# Mutating an antibody Fv against a viral PadR-domain protein

The starting design was an antibody Fv, made of heavy-chain (HC) and light-chain (LC) variable domains. Its target was a viral protein containing a PadR transcription regulator N-terminal domain. All structures and effects on binding were computed rather than measured.

Target: MRLIPQDWRELSALERDVLVGFAAHDEPTTTYQIYTEVNPEKDPNSVYKPARKLKEKGYLEQVAEGDENYEGDPVQITDKGRDLVKQAVVDPALKVK

Starting design: VH: QVQLVQSGAEVKKPGSSVKVSCKASGGTLSVYPVSWVRQAPGQGLEWMGWIHIGELKTNYAQKFQGRVIITADESSNTAYMELNSLKSEDTAVYYCAKKEFDPSKPGEPLTGNETDIWGQGTMVTVSS VL: DIVLTQTPLSLPVSLGDQASISCRSSQSLLRSDGNNMLHWYLQKPGQSPKLLIYKASNRASGVPDRFSGSGSGTDFTLKISRVEAEDLGVYFCSQDLTRKSITFGAGTKLELK

Backbone model:
Amino acid sequence: MRLIPQDWRELSALERDVLVGFAAHDEPTTTYQIYTEVNPEKDPNSVYKPARKLKEKGYLEQVAEGDENYEGDPVQITDKGRDLVKQAVVDPALKVK
Amino acid sequence: QVQLVQSGAEVKKPGSSVKVSCKASGGTLSVYPVSWVRQAPGQGLEWMGWIHIGELKTNYAQKFQGRVIITADESSNTAYMELNSLKSEDTAVYYCAKKEFDPSKPGEPLTGNETDIWGQGTMVTVSS
Amino acid sequence: DIVLTQTPLSLPVSLGDQASISCRSSQSLLRSDGNNMLHWYLQKPGQSPKLLIYKASNRASGVPDRFSGSGSGTDFTLKISRVEAEDLGVYFCSQDLTRKSITFGAGTKLELK
Repeated sequence: MRLIPQDWRELSALERDVLVGFAAHDEPTTTYQIYTEVNPEKDPNSVYKPARKLKEKGYLEQVAEGDENYEGDPVQITDKGRDLVKQAVVDPALKVK
Repeated sequence: QVQLVQSGAEVKKPGSSVKVSCKASGGTLSVYPVSWVRQAPGQGLEWMGWIHIGELKTNYAQKFQGRVIITADESSNTAYMELNSLKSEDTAVYYCAKKEFDPSKPGEPLTGNETDIWGQGTMVTVSS
Repeated sequence: DIVLTQTPLSLPVSLGDQASISCRSSQSLLRSDGNNMLHWYLQKPGQSPKLLIYKASNRASGVPDRFSGSGSGTDFTLKISRVEAEDLGVYFCSQDLTRKSITFGAGTKLELK
């Protein structure tokens, strides 16, 4: 049984939710789209601030300019971010059912 | 309903700078871009740039690149436009404006008061 | 930059007349999603501009059905079926095909004869 990664434990609850939100997308998406999926009833900074912190930590990256869409620039989860989610969330040792 | 309230009129000398504020009430500025548009007396509308406060990203019209600085303060829900090296042809009314999209219908603009909200305008007069 | 050319620049009318305003773009405004990114605004004296029509043909909330927009690509038209006194002012077309270059037409002043 693997321990919960320390990098996961160091994320805030909102950072975890946002990172999982991006991990659910196979293609780049916008922070606005994640906001509508994860926390649309709350202050948008509940998603925009965590998303910026995840970029600073290397778990998310901007992949293009989003000039045609009002929703913002395309962002995707990095390999580093996806691996962290797999270790913490989808690993059978961490599942709760 | 979101309202945009701008700072008061200013009289400036050539070569100086002006900073106009745009404060939102009844909503947030973080989700959609805030644009700055100006209108010289008796003239048309001219887009200057925008800021996306949530993403901390700006884009400026080529004509104003290097002279305009658009910023925001998230804690006060306020956007700012600073125009440097003022000339008499910069005399204009300066507007902030924003669009919003209904979060339940991504990609469609909100209509009426929710999708295209303009501040009252700030007259900036540049004269010696 | 994409140039928008409005005609006429001045449109004198009597109340109850039909009015028609043209906006021609130097480039196609048809976006990859199939929307024409051309919008119409009315600015009354002393007021900020107000959105009338978005994406060529959609009326903004609260805009009377006497306003209609049509056109595609480079040629667009705003029609007012029966001009009322509150319709007087300056009409602008605007394009935002990309958010890096937003431009406006020079305006059409709708005024009484």

Numbering runs sequentially along each chain, not by an antibody scheme. Residues without an HC or LC label belong to the target.

The heavy chain sat mainly on the target's helices. In CDR-H1, HC Thr28 and HC Val31 rested on Pro44, the valine also reaching Tyr32. In CDR-H2, HC His52 and HC Glu55 lay against Tyr48. Arg52 was held by the HC Gly54 backbone, the HC Leu56 side chain and a salt bridge from framework HC Glu74. Asp73 paired with HC Lys57 but also lay near the like charge of HC Glu55.

The light chain faced an acidic loop. LC Arg31 and LC Ser32 hydrogen-bonded to Glu68, and LC Asp96 to Tyr70. LC Arg99 touched Tyr70 and paired backbones with Asp67, which formed a salt bridge with LC Lys100.

## HC E55F and HC P106G

Owing to HC E55F and HC P106G, the complex was predicted to weaken greatly. The glutamate had touched Tyr48, while the CDR-H3 proline had no steady partner. No reliable pose emerged, so the cost of a new ring could not be separated from that of a more flexible loop. The starting sequence remained the working design.

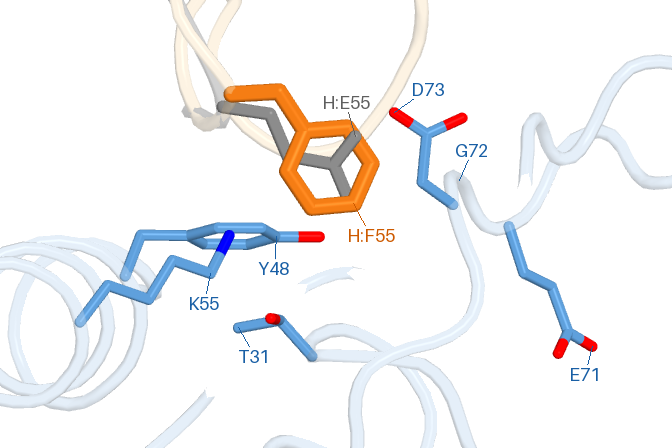
HC E55F laid onto the earlier pose near Tyr48 and Asp73, with the old side chain gray, the new one orange and target residues blue. Only one of the repeated predictions is pictured each time, with dashes for its possible hydrogen bonds; the text follows the consensus of the predictions, so the two can differ.

## LC D96F

The computed outcome for LC D96F was flat for binding. Phenylalanine could not keep the aspartate's hydrogen bond to Tyr70, but the pose shifted and its backbone bonded to Asn69, as did LC Arg31 and LC Leu97. These gains may have offset the loss. The mutation was not kept.

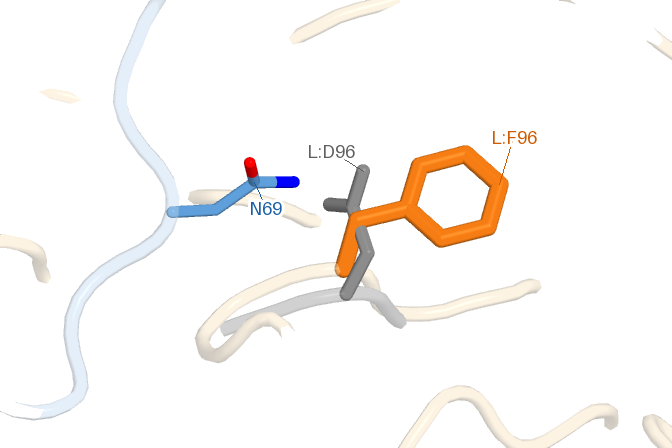
LC D96F beside Asn69, with the old binder laid onto the new pose.

## HC H52S

HC H52S, when placed in the working design, shifted predicted binding unfavorably. Serine lost the histidine's contact with Tyr48, the pose moved, and HC Gly54 no longer bonded to Arg52. The ring probably helped seat CDR-H2, and histidine was retained.

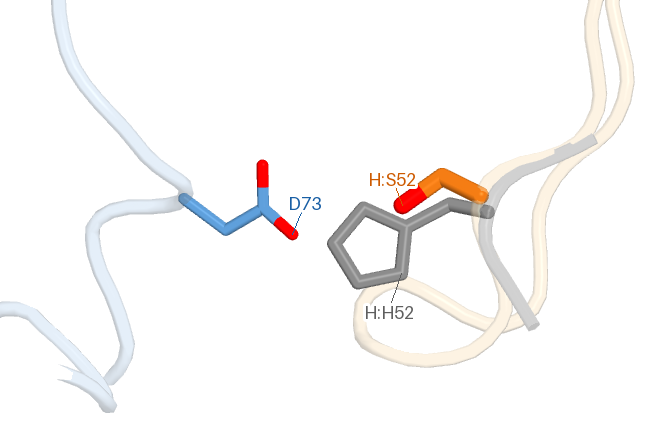
HC H52S near Asp73, with the old binder laid onto the new pose.

## HC L56W

The modeled complex suggested that HC L56W did not appreciably change binding. Tryptophan lay against Arg52 just as leucine had. Aromatic rings can stack well on arginine, but this one brought no net advantage, so leucine stayed.

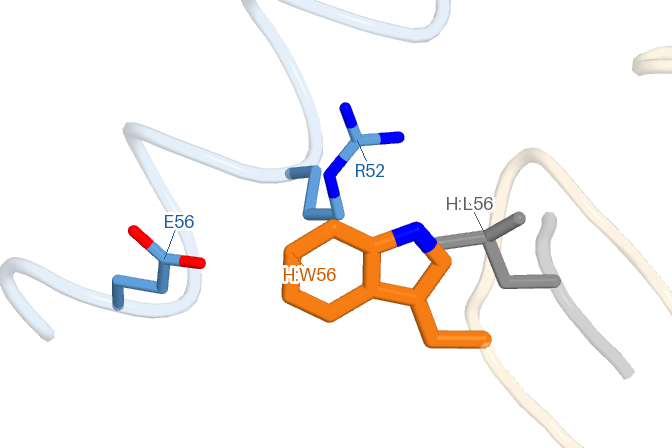
HC L56W with Arg52 and Glu56.

## HC G107Y

With HC G107Y, the complex was predicted to hold much as before. Glycine had only grazed Glu71, and tyrosine found no lasting partner, although HC Pro109 now met Glu71. The variant was set aside.

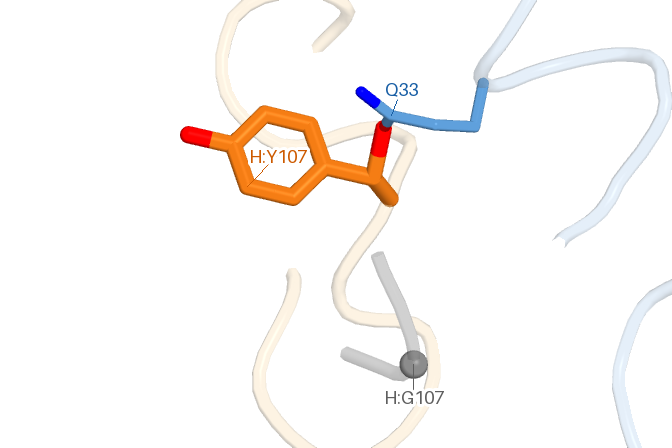
HC G107Y near Gln33, with the old binder laid onto the new pose.

## HC P33G and LC S32Q

For HC P33G with LC S32Q, the computed outcome was strongly negative. The proline had brushed Tyr70, and the serine had bonded to Glu68. Glycine may have loosened CDR-H1, or glutamine may have been too long for that bond, but the variant could not be placed reliably enough to tell. Both were dropped.

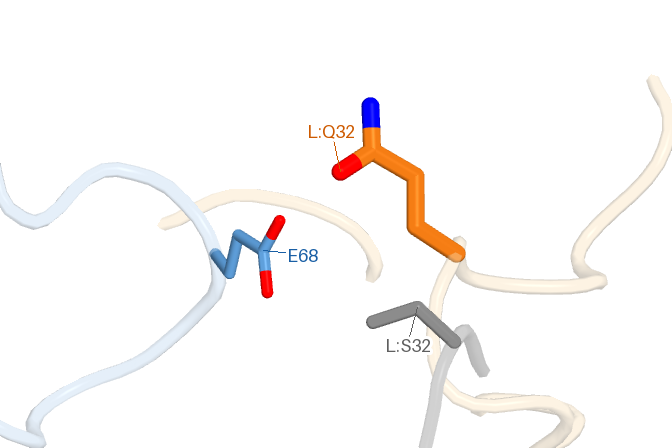
LC S32Q beside Glu68.

## HC D102I

Placing HC D102I in the working design left predicted binding about where it was. Neither side chain steadily touched the target. The pose shifted, bringing HC Glu108 and HC Leu110 to Tyr32 while giving up contacts on Tyr48 and Tyr70, apparently an even trade. Aspartate stayed.

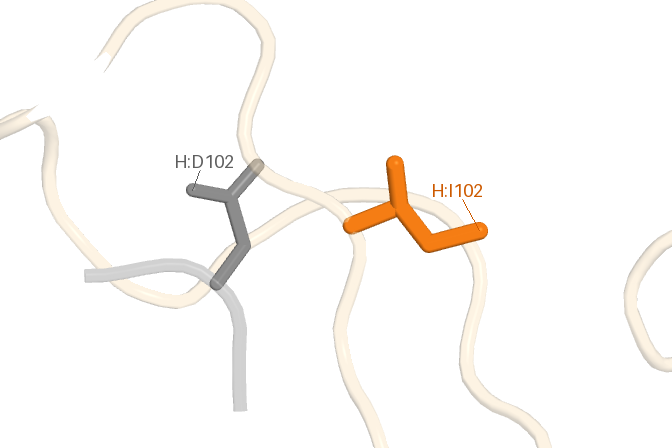
HC D102I, with the old binder laid onto the new pose and no target residue close enough to draw.

## HC S30M and HC P106I

The modeled complex suggested that HC S30M with HC P106I tightened binding. Serine had only skimmed Asn45 and Tyr48, whereas the longer methionine settled against Asn45. Isoleucine reached Tyr35, Thr36 and Pro40, where proline had made no steady contact. HC Phe101 and HC Leu110 also closed on Tyr32, although the LC Lys100 salt bridge to Asp67 was lost.

Covering this largely nonpolar patch plausibly helped, but neither mutation was tried alone. Both entered the working design.

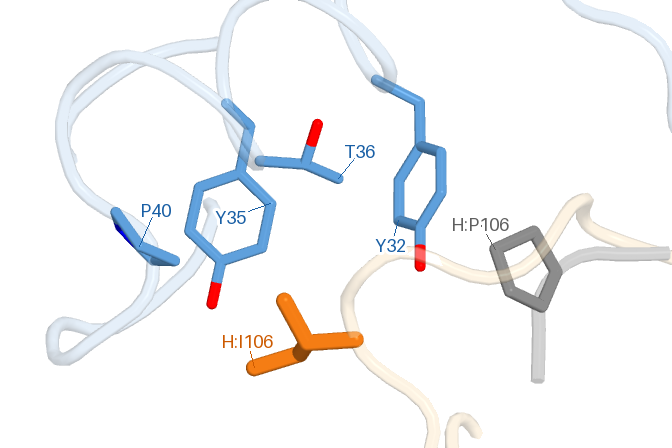
HC P106I among Tyr32, Tyr35, Thr36 and Pro40, with the old binder laid onto the new pose.

## HC E108K and LC D96S

Owing to HC E108K and LC D96S, the predicted complex weakened. Lysine kept the glutamate's bond to Tyr32, which ran through the binder's backbone. Serine lost the aspartate's bonds to Asn69 and Tyr70, and HC Tyr32 and LC Met37 also left Tyr70. A poorer grip on that loop is a likely cause, though the charge reversal could have contributed. Neither was kept.

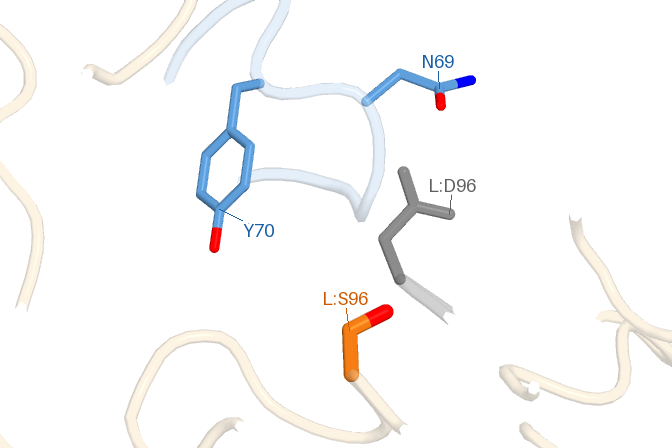
LC D96S with Asn69 and Tyr70.

## LC T98A

Computed against the working design, LC T98A was neutral for binding. Threonine had only lightly touched Asp67, Glu68 and Asn69, so trimming it to alanine apparently sacrificed little. Threonine remained.

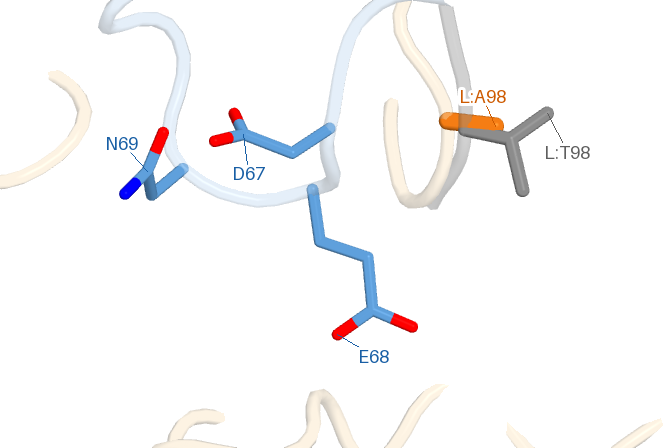
LC T98A with Asp67, Glu68 and Asn69.

## HC E55Y

In the working design, HC E55Y shifted predicted binding sharply for the worse. Tyrosine removed the like charge near Asp73 and lay against Thr31, Tyr48 and Gly72. However, the glutamate's hydrogen bond to the Asp73 backbone disappeared, HC His52 left Tyr48, and packing on Tyr70 thinned. The ring may have displaced better contacts than it made, which would also fit the earlier variant containing HC E55F. Glutamate stayed.

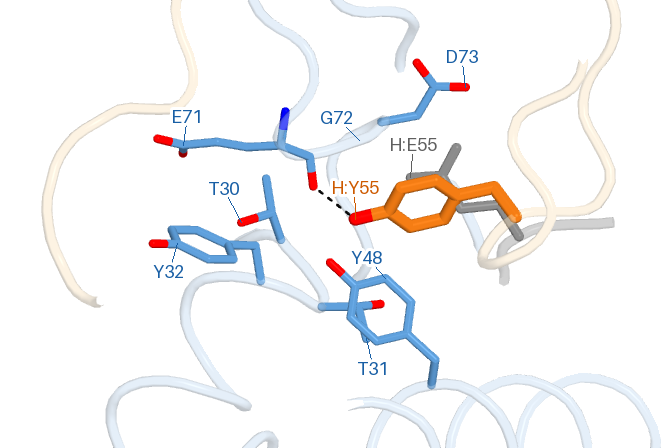
HC E55Y among Thr31, Tyr48, Gly72 and Asp73.

## HC I106L

Modeling suggested that HC I106L left binding essentially unchanged. Leucine still covered Tyr35 and Pro40, though not Thr36, so the patch seemed to accept either branched hydrophobic side chain. Isoleucine was retained.

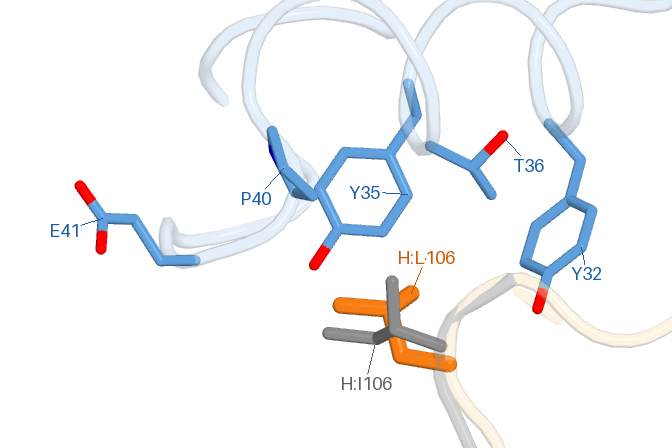
HC I106L with Tyr35, Thr36 and Pro40.

## HC E108V and HC T111V

With HC E108V and HC T111V, the complex was predicted to weaken. The glutamate's backbone bond to Tyr32 vanished, as did the threonine's faint contact with Tyr70, and neither valine found a partner. Valine restricts the backbone more than glutamate does and may have reshaped CDR-H3, but the effects were not separated. Both were discarded.

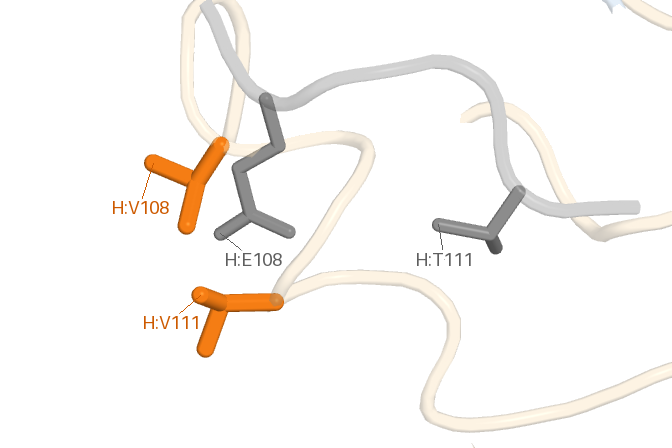
HC E108V and HC T111V, with no target residue close enough to draw.

## HC G107R

The computed outcome for HC G107R was positive for binding. Glycine had scarcely reached Tyr32 and Thr36, whereas arginine hydrogen-bonded to the Thr36 backbone. New bonds also joined the HC Ile106 backbone to Tyr32 and HC Glu74 to Asn45, and HC Leu110 met Tyr70.

A long, flexible donor probably suited this site. Tyrosine had not helped here, though it was tried before the neighboring proline was replaced. Arginine joined the working design.

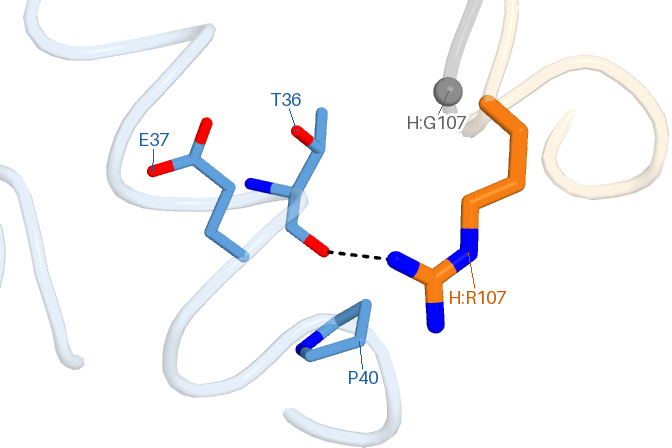
HC G107R with Thr36, Glu37 and Pro40.

## HC G54P and HC K57R

Added to the working design, HC G54P and HC K57R shifted predicted binding very unfavorably. Proline kept the backbone bond to Arg52, and arginine kept the lysine's salt bridges to Glu65 and Asp73. However, proline now pressed on Tyr48, HC His52 lost that contact, and HC Glu74 lost its bond to Asn45. Crowding or stiffening of CDR-H2 is plausible, although the arginine could share the blame. Neither was carried forward.

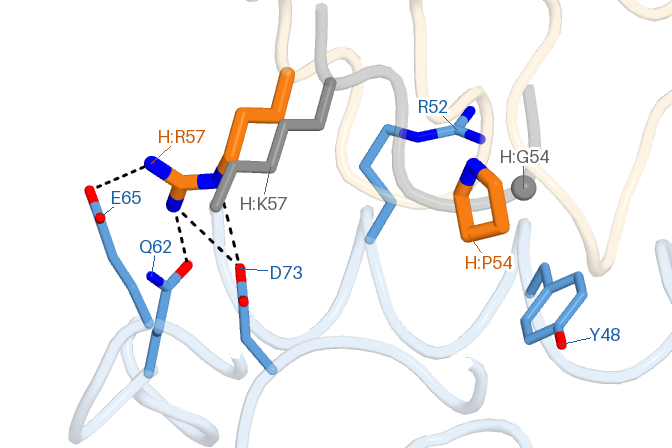
HC G54P and HC K57R with Tyr48, Arg52, Glu65 and Asp73.

## HC G54W

Modeling suggested that HC G54W greatly loosened binding. Glycine had bonded to Arg52 through its backbone, and the tryptophan variant yielded no dependable pose. Together with the proline result, this suggested that the position needed glycine's small size or backbone freedom. Glycine stayed.

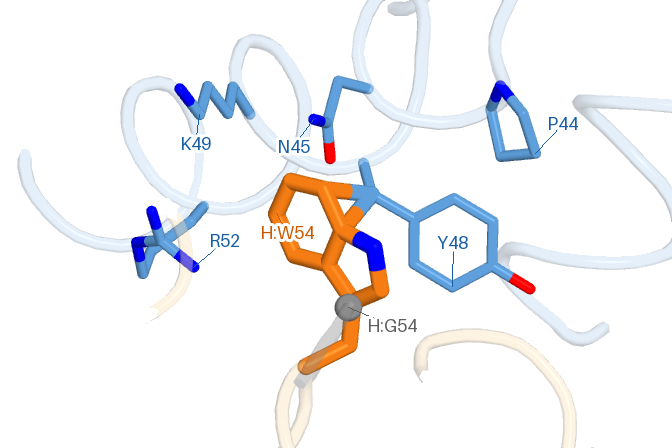
HC G54W with Asn45, Tyr48, Lys49 and Arg52.

## LC D96T

Owing to LC D96T, the predicted complex strengthened. Aspartate had bonded to Tyr70 through its side chain, whereas threonine did so through its backbone. Removing a negative charge beside an acidic loop may have helped. Yet in earlier backgrounds phenylalanine had made no difference and serine had belonged to a weaker pair, so threonine's compact, branched shape may also have mattered. The mutation was kept.

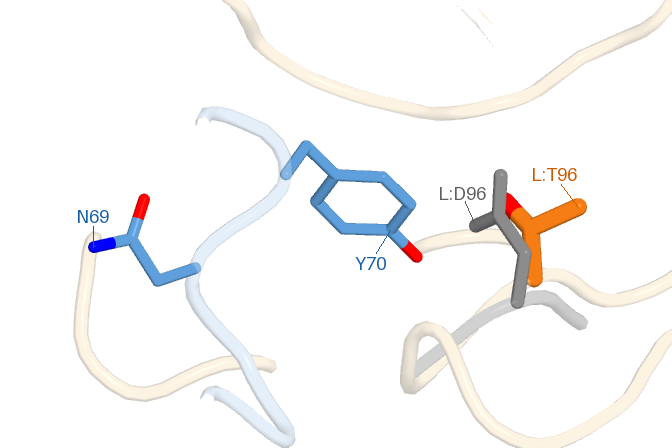
LC D96T with Asn69 and Tyr70.

## The final design

The best design overall carried HC S30M, HC P106I, HC G107R and LC D96T. It was predicted to bind far better than the start, with a confidently modeled interface.

Final design: VH: QVQLVQSGAEVKKPGSSVKVSCKASGGTLMVYPVSWVRQAPGQGLEWMGWIHIGELKTNYAQKFQGRVIITADESSNTAYMELNSLKSEDTAVYYCAKKEFDPSKIREPLTGNETDIWGQGTMVTVSS VL: DIVLTQTPLSLPVSLGDQASISCRSSQSLLRSDGNNMLHWYLQKPGQSPKLLIYKASNRASGVPDRFSGSGSGTDFTLKISRVEAEDLGVYFCSQTLTRKSITFGAGTKLELK

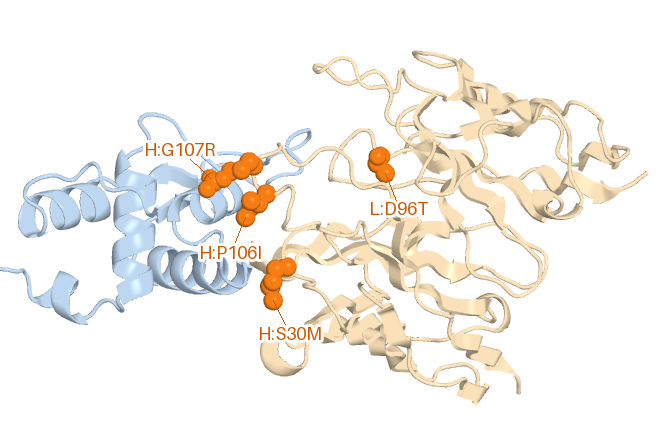
The whole final complex, with the target pale blue, the binder pale orange and side chains that differ from the start as orange spheres.

## What this target wants from a binder

On the helices, the predictions favored a branched hydrophobic residue at HC 106, isoleucine or leucine, over Tyr35 and Pro40, with HC Arg107 bonding to the Thr36 backbone. Nonpolar HC Phe101 and HC Leu110 covered Tyr32. HC Met30 lay on Pro44 and Asn45, though its own contribution was never isolated.

In CDR-H2, they favored the original arrangement: HC His52 on Tyr48, HC Gly54 beside Arg52, HC Glu55 bonding to the Asp73 backbone, and positive HC Lys57 pairing with Glu65 and Asp73. Along the acidic loop, they favored small, neutral LC Thr96 at Tyr70, accompanied by LC Ser32 at Glu68 and LC Arg99 bridging to Asp73.

The predictions argued against bulk or rigidity at HC 54, aromatic rings at HC 55 and shrinking HC His52 to serine. Paired mutations also suggested caution at HC Pro33, LC Ser32, HC Glu108 and HC Thr111. New contacts were favored when they left CDR-H2 seated on Tyr48 and Arg52.